Substitutions in a nanobody against an archaeal ribonuclease P protein

The target is ribonuclease P protein component 1 from Archaea, possibly a single domain of it: MDLMWRCDDMNIYNSNWLGGNLKVISSADNTLVGRQGLVIDETKKTIMMSENGNQVVLGKASIKFTIDDSDVVIDGALVGQRPENRTHRKYRMA

The starting nanobody, numbered sequentially like the target rather than by an antibody scheme: QVQLVESGGGLVQAGGSLRLSCTASGRTSSIVRMAWFRQAPGKEREFLATVWWDDGSPYYMDSVKGRFTISRDKGKNTVYLQMDSLKPEDTAVYYCTARLKDEPGKQYWGQGTQVTVSS

Computed backbone of the complex, before any changes:
């Protein structure tokens, strides 16, 4: 494989988020800040989570969030790929 | 740091049942959730169900709700998937996964066990 900068399972941007706990850290919609739930689906532009038994659809571009209380905050605007592409994409090429 | 070994897969007639098991070893005291996924030929991996390790609470995707039951035995470090009313569409490799509290975002995967449901 030609990738010296290889995304691994510990890189939260590339990890499989299904079954993880999502917490909204910031959002254009203030009512979302602090909400959290189990990630149950992901599309190119959205994440669906189960919050206390209720399904909540979040637009990726409008939020910053964590998975499993990671100290890395994910910028949702950067992860607007289908999940199968996101898990193999190179982030932060600096 | 966690190894996962699935067992219990096999060939079963439609309408039948199977019970999958997955035993964790290594840093099992850090497990916060375990889950089951499956992957049918030519399809993406599909999340099925998860169980919270501390209290055994489950969550099921709609595709399996009512037919599959996830449970765990903390003393044996084992998660189970009881699969009832099996259909040919359930044919897949089934994978056990674990998430640890001190490795956020990382999901450990087993090697998978084949389930084949014949009509």
């Amino acid at each position: 494989m030609d990738l010296m900068w290889r995304c691994d399972d510990m890189n939260i941007y590339n990890s499989n988020w299904l079954g993880g706990n999502l917490k909204v850290i910031s959002s254009a919609d203030n009512t979302l800040v602090g909400r959290q739930g189990l990630v149950i689906d992901e599309t190119k532009k959205t994440i669906m989570m189960s919050e206390n038994g209720n399904q909540v659809v979040l637009g990726k571009a409008s939020i910053k969030f964590t998975i499993d209380d990671s100290d890395v905050v994910i910028d949702g605007a950067l992860v607007g790929q289908r999940p199968e592409n996101r898990t193999h994409r190179k982030y932060r090429m600096a | 740091q966690v190894q996962l070994v699935e067992s219990g897969g096999g060939l079963v007639q439609a309408g039948g049942s199977l019970r999958l098991s997955c035993t964790a070893s290594g840093r099992t005291s850090s497990i916060v959730r375990m889950a089951w996924f499956r992957q049918a030929p030519g399809k993406e991996r599909e999340f099925l169900a998860t169980v919270w390790w501390d209290d055994g609470s489950p969550y099921y995707m709609d595709s399996v709700k009512g037919r599959f039951t996830i449970s765990r035995d903390k003393g044996k470090n084992t998660v189970y998937l009881q699969m009832d009313s099996l259909k040919p569409e359930d044919t897949a490799v089934y994978y056990c996964t674990a998430r640890l509290k001190d490795e956020p975002g990382k999901q450990y995967w087993g090697q998978g066990t084949q389930v084949t449901v014949s009509s």

All structures and effects here are computed predictions, and no binding has been measured.

What does R33->K + K106->N do to the starting nanobody?

Prediction: binding is stronger. In CDR1, R33 forms a salt bridge with target D68 and a hydrogen bond to the backbone of target G19. Lysine keeps the hydrogen bond but trades the bridge for packing against target L38, so that bridge appears dispensable. In CDR3, K106 only grazes target D9 and M10, and asparagine makes no lasting contact. Either substitution could explain the gain. This mutant becomes the template, the best design so far, on which the next is built.

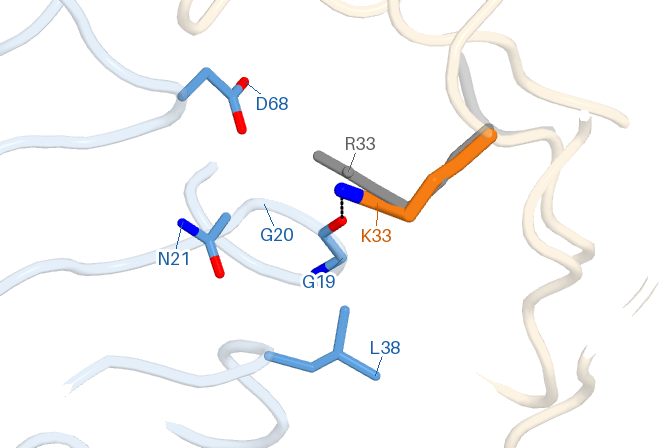
R33->K near target G19, L38 and D68, with the old side chain gray, the new one orange and target residues blue. These views use one predicted model apiece and draw its polar contacts as dashes; the text follows the consensus of the predictions, so the two can differ.

How does N106->I + Y108->R in CDR3 compare?

Prediction: the pair is helpful. Neither old residue holds a steady contact. Now I106 packs against target M10 and I12, a natural match between hydrophobic side chains, and R108 also rests on M10. Elsewhere, binder F37 meets target N16, binder E44 meets target E84, and binder R99 adds a hydrogen bond to the backbone of target W17. Covering the nonpolar patch plausibly drives the gain, and both substitutions enter the template.

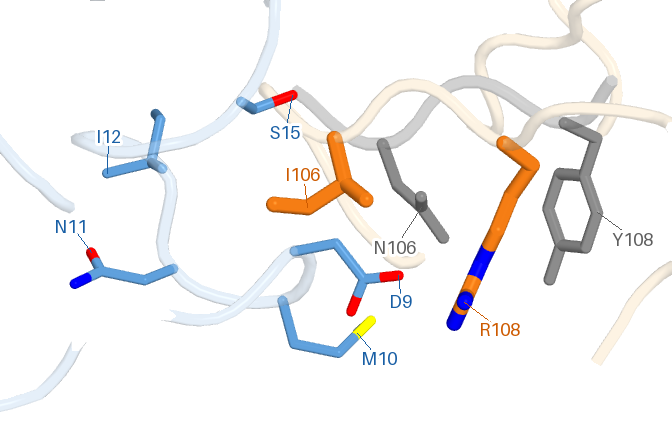
N106->I + Y108->R near target M10 and I12.

What follows from K33->H + Y59->L + R99->T + I106->L?

Prediction: binding is much weaker, and the complex cannot be modelled with confidence. In the template, R99 of CDR3 hydrogen-bonds to the target backbone from N16 to G19, lies against target G19 and G20, and pairs with target D68. Threonine has neither that reach nor that charge. Y59 of CDR2 covers target L38, I40 and S50, an area leucine may be too small to span. With the contacts of K33 and I106 also at stake, no single cause can be assigned. The template stays.

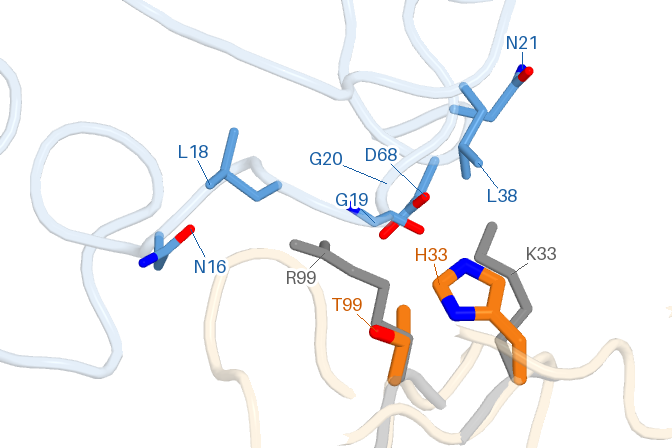
R99->T + K33->H overlaid on the template's pose, near target N16, L18, G19 and D68.

What is the effect of K33->R + Q107->N?

Prediction: the mutant binds more weakly and is set aside. R33 regains the salt bridge to target D68 but leaves target L38. In CDR3, Q107 hydrogen-bonds to target S15 and the backbones of target N16 and L18, whereas the shorter asparagine keeps only the N16 bond. Binder F47 and R108 lose their packing on target I40 and M10, respectively. New contacts with target W5 and D9 apparently do not compensate.

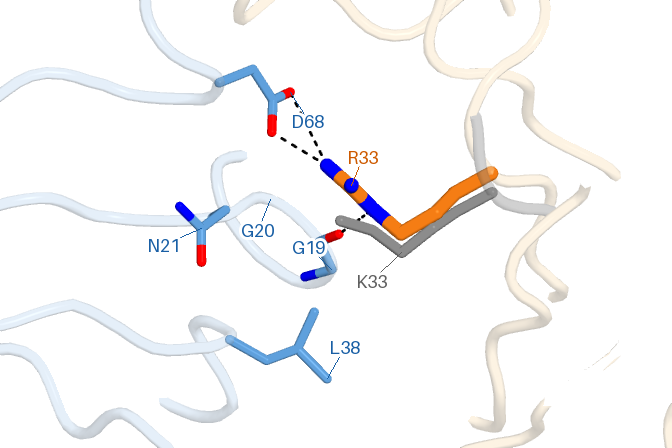
K33->R near target G19, L38 and D68.

How does the nanobody fare with T50->V + Y59->V + I106->T + Q107->R?

Prediction: the set is very harmful, leaving no reliable binding arrangement. T50 and Y59 of CDR2 both rest on target L38. Valine resembles threonine in size but offers far less surface than tyrosine. Threonine at 106 brings a hydroxyl to the nonpolar target M10 and I12, and arginine may be too long to reproduce the hydrogen bonds of Q107. Any of these could contribute, and the template is unchanged.

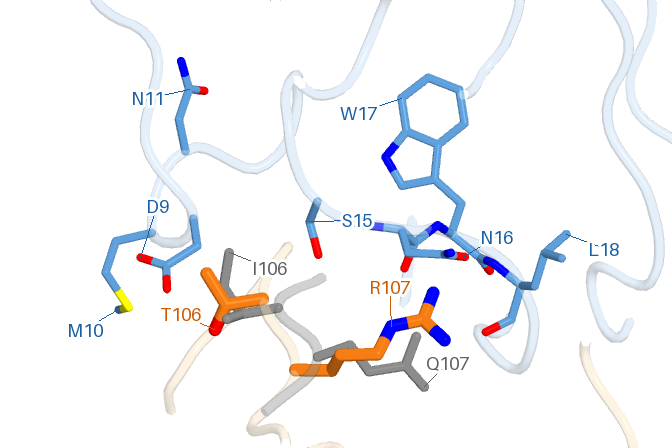
Q107->R + I106->T overlaid on the template's pose, near target M10, S15, N16 and L18.

What happens with K33->Q + R99->K + P104->N + I106->Y?

Prediction: binding is far weaker, with no trustworthy placement on the target. Lysine preserves the charge of R99 but lacks its branched tip, which can donate hydrogen bonds over a wider span. Replacing P104, which lies against target D68 and S70, may loosen CDR3. Glutamine also removes the charge at 33, and tyrosine adds bulk beside target M10. These effects cannot be separated, and none is carried forward.

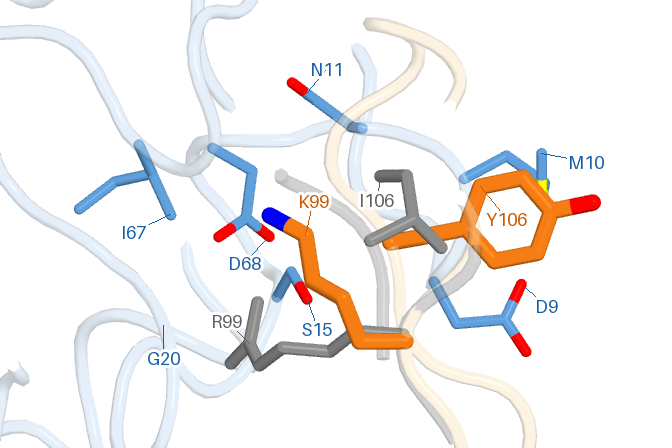
R99->K + I106->Y overlaid on the template's pose, near target M10, G20 and D68.

Where does T50->I + G105->R lead?

Prediction: to much weaker binding. I50 keeps the contact with target L38 and adds target G19. However, the backbone hydrogen bonds from G105 to target S15 and D68 disappear, and arginine merely brushes target D9, M10 and I12. Binder Q107 loses its bonds to target S15 and L18, and binder R108 leaves target M10. This suggests that the loop needs glycine's small size or flexibility to sit close. The template is retained.

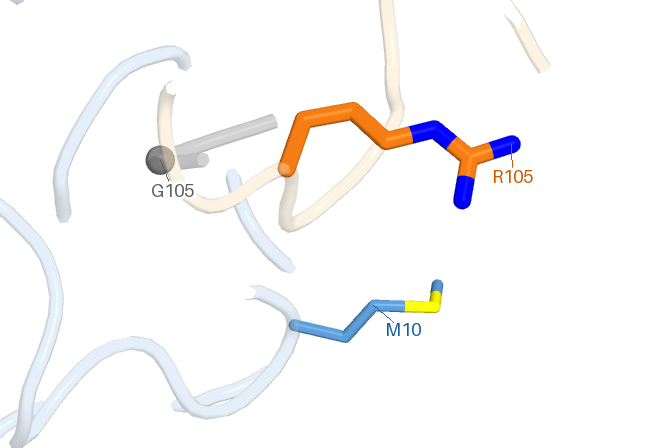
G105->R near target M10, with the previous binder overlaid on the new pose.

What does K33->G + R99->E do?

Prediction: it is strongly harmful, and the binder's position becomes uncertain. Glycine removes the side chain that reaches target G19 and L38. Glutamate cannot donate the hydrogen bonds that R99 gives the target backbone, and in the same pose it would face the negative charge of target D68. The mutant is dropped.

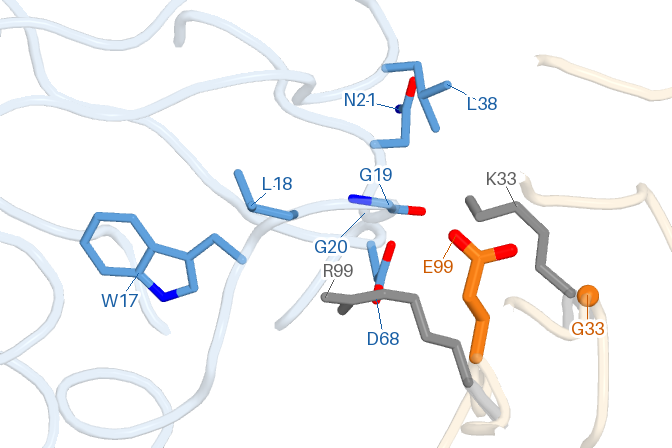
R99->E + K33->G overlaid on the template's pose, near target G19, L38 and D68.

How does T50->D + Y59->R + R99->S + Q107->S affect the complex?

Prediction: binding weakens greatly, and no dependable complex emerges. The CDR2 substitutions bring charges to a largely hydrophobic surface around target L38 and I40. In CDR3, serine is probably too short to replace either R99 or Q107 along the target backbone from N16 to L18. Packing and hydrogen bonding may therefore both suffer. The template stands.

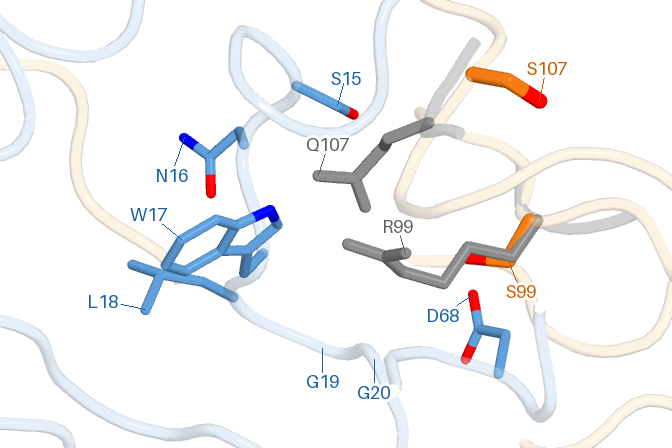
R99->S + Q107->S overlaid on the template's pose, near target N16, L18 and D68.

What comes of D102->G + E103->D + Q107->N + R108->Y, all in CDR3?

Prediction: binding is stronger. N107 keeps the hydrogen bond to the backbone of target N16 and exchanges those to target S15 and L18 for bonds to target D8, through both backbone and side chain. Where R108 lay on target M10, the ring of Y108 packs against target W5 and C7. Neighbouring binder W109 pairs backbones with target R6, rests on C7 and hydrogen-bonds to D8, while binder R99 gives up its bond to target W17.

Positions 102 and 103 hardly contact the target before or after, though they may alter the loop's shape. Q107->N appeared earlier in a mutant predicted to be weaker, so its value may depend on its companions. All four substitutions pass into the template.

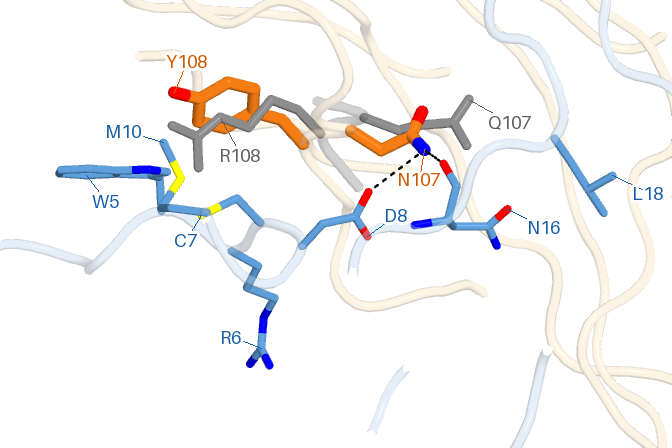
Q107->N + R108->Y near target W5, C7, D8 and N16.

What is the result of K33->R + W52->R?

Prediction: the pair is very harmful. W52 of CDR2 lies against target L38, while arginine there finds no stable partner. R33 now touches L38 but lacks lysine's hydrogen bond to target G19. Binder F37, E44 and Y108 also lose contact with target N16, E84 and W5, respectively. Removing an aromatic ring from the hydrophobic patch is a plausible cause, alongside the lost bond. Neither substitution is kept.

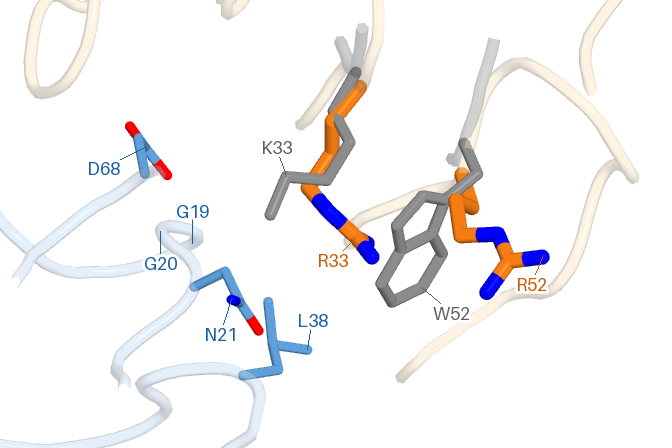
K33->R + W52->R near target G19 and L38.

How does G105->D + I106->K turn out?

Prediction: binding is far weaker, with no convincing fit to the target. Aspartate adds bulk and negative charge where the backbone of G105 bonds to target S15 and the acidic D68. Lysine puts a charge where I106 covers target M10 and I12. Both look like poor chemical matches, and the template remains.

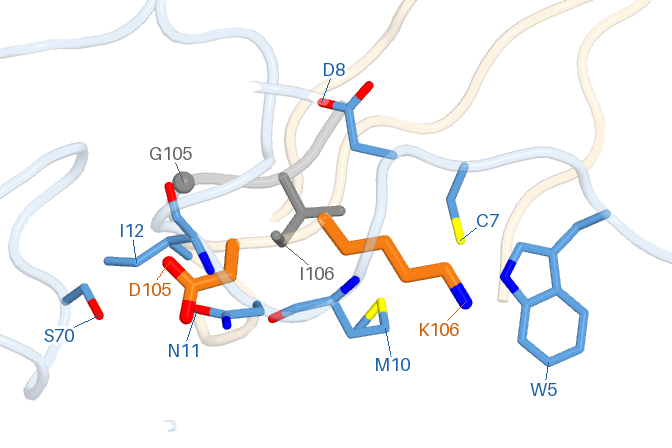
G105->D + I106->K overlaid on the template's pose, near target M10 and I12.

What about R99->E + Y108->V?

Prediction: these substitutions are highly harmful, and the way the proteins meet is unresolved. Glutamate again reverses the charge facing target D68 and removes the donors for the backbones of target N16 and L18. Valine offers target W5 and C7 less surface than tyrosine. Both mutants containing E99 fare badly, pointing to the charge reversal without isolating it. The template is kept.

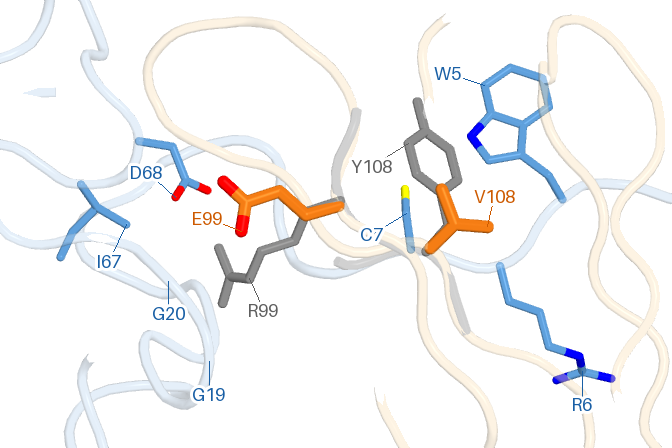
R99->E + Y108->V overlaid on the template's pose, near target W5, C7 and D68.

What does W52->Q + P104->R + I106->V + N107->H produce?

Prediction: much weaker binding, without a well-defined complex. Glutamine and valine would offer less hydrophobic surface to target L38 and to target M10 and I12, respectively. Arginine might pair with target D68 but removes proline's restraint on the loop, and histidine may not match the bonds of N107 to target D8 and N16. The mutant is not adopted.

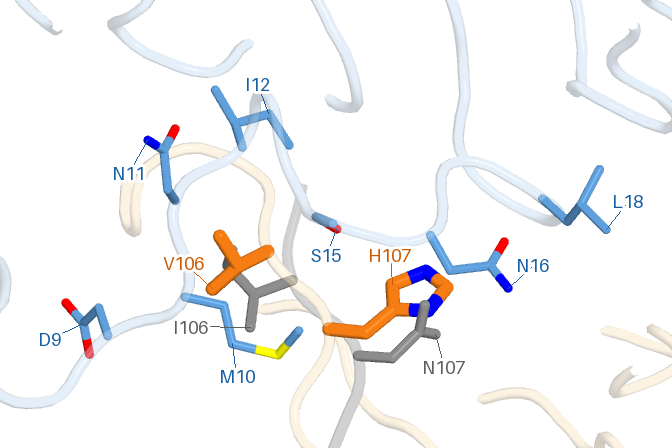
N107->H + I106->V near target M10, I12 and N16.

How does the template respond to K33->R + N107->E?

Prediction: binding is considerably weaker, and the nanobody shifts on the target. R33 retains the hydrogen bond to target G19, but E107 loses all of asparagine's bonds to target D8 and N16 and only skims target L18. Repulsion from the acidic D8 is a reasonable explanation. Binder F47 gains target L38, while binder F37 comes away from target N16 and L18. The template is left as it is.

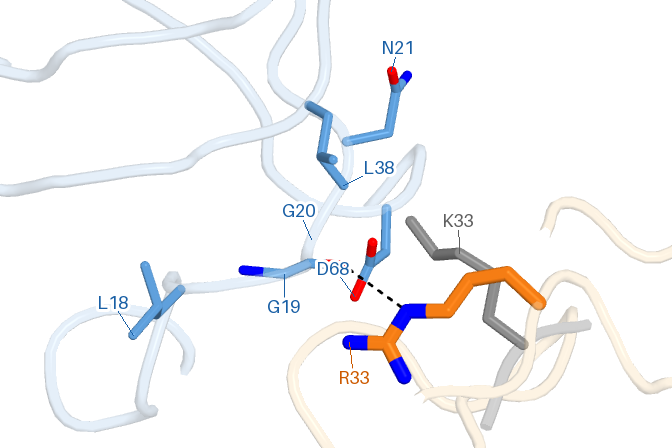
K33->R near target G19, L38 and D68.

What happens under K33->Y + G105->A + I106->L + N107->D?

Prediction: the combination is very harmful, and no binding mode is credible. Aspartate has asparagine's shape but cannot donate side-chain hydrogen bonds, and it would sit near target D8. Alanine may crowd the approach to target S15 and D68, leucine reshapes the contact with target M10 and I12, and tyrosine may not preserve the bond to target G19. None is retained.

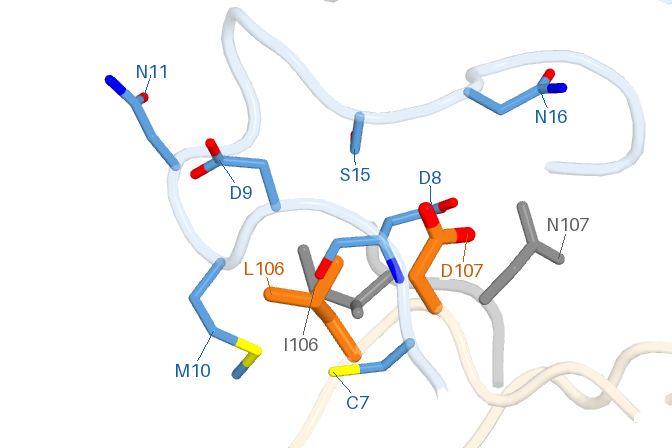
I106->L + N107->D overlaid on the template's pose, near target D8, M10 and N16.

What is the outcome of P104->S + G105->Y + I106->L + N107->Y?

Prediction: binding is much weaker, and the nanobody cannot be placed reliably. These four consecutive CDR3 positions contact target D8, M10, I12, S15, N16, D68 and S70 in the template. Two bulky rings in place of small hydrogen-bonding residues, together with the loss of proline, probably disrupt that close fit. The template is unaltered.

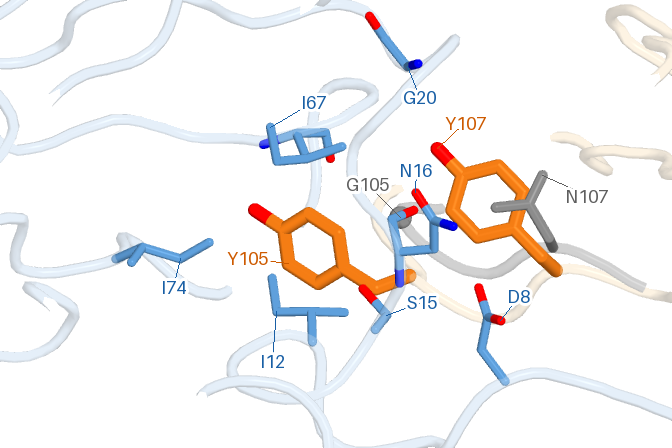
N107->Y + G105->Y overlaid on the template's pose, near target D8, S15 and N16.

The best design overall has a confidently modelled interface and is predicted to bind much more strongly than the start. It carries R33->K + D102->G + E103->D + K106->I + Q107->N, with Y108 restored: QVQLVESGGGLVQAGGSLRLSCTASGRTSSIVKMAWFRQAPGKEREFLATVWWDDGSPYYMDSVKGRFTISRDKGKNTVYLQMDSLKPEDTAVYYCTARLKGDPGINYWGQGTQVTVSS

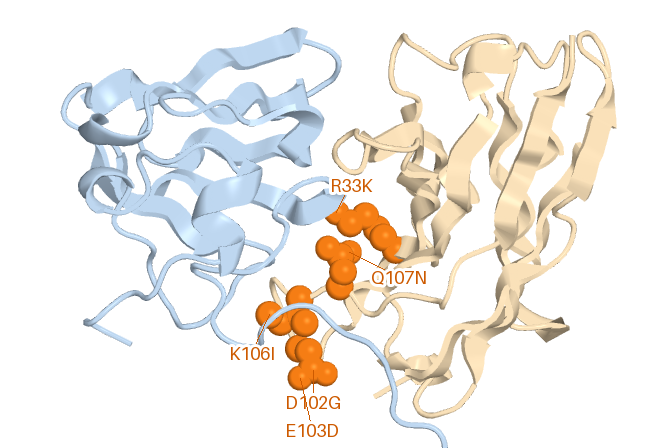
The final complex, with the target pale blue, the binder pale orange and side chains that differ from the start as orange spheres.

Since no substitution was made alone, the advice rests on recurring patterns. The predictions favor a closely fitted CDR3: arginine at 99 for target D68 and the backbones of target N16 and L18, proline and glycine at 104 and 105, and hydrophobic isoleucine at 106 for target M10 and I12. They favor a neutral amide at 107 and aromatic residues at 108 and 109 along target W5 to D8.

Outside CDR3, they favor lysine at 33 by target G19, and nonpolar packing from binder F37, F47, T50, W52, Y59 and M61 across target L18, L38 and I40. They disfavor acidic side chains at 99 or 107, anything larger than glycine at 105, and charges in place of the residues covering the hydrophobic patches.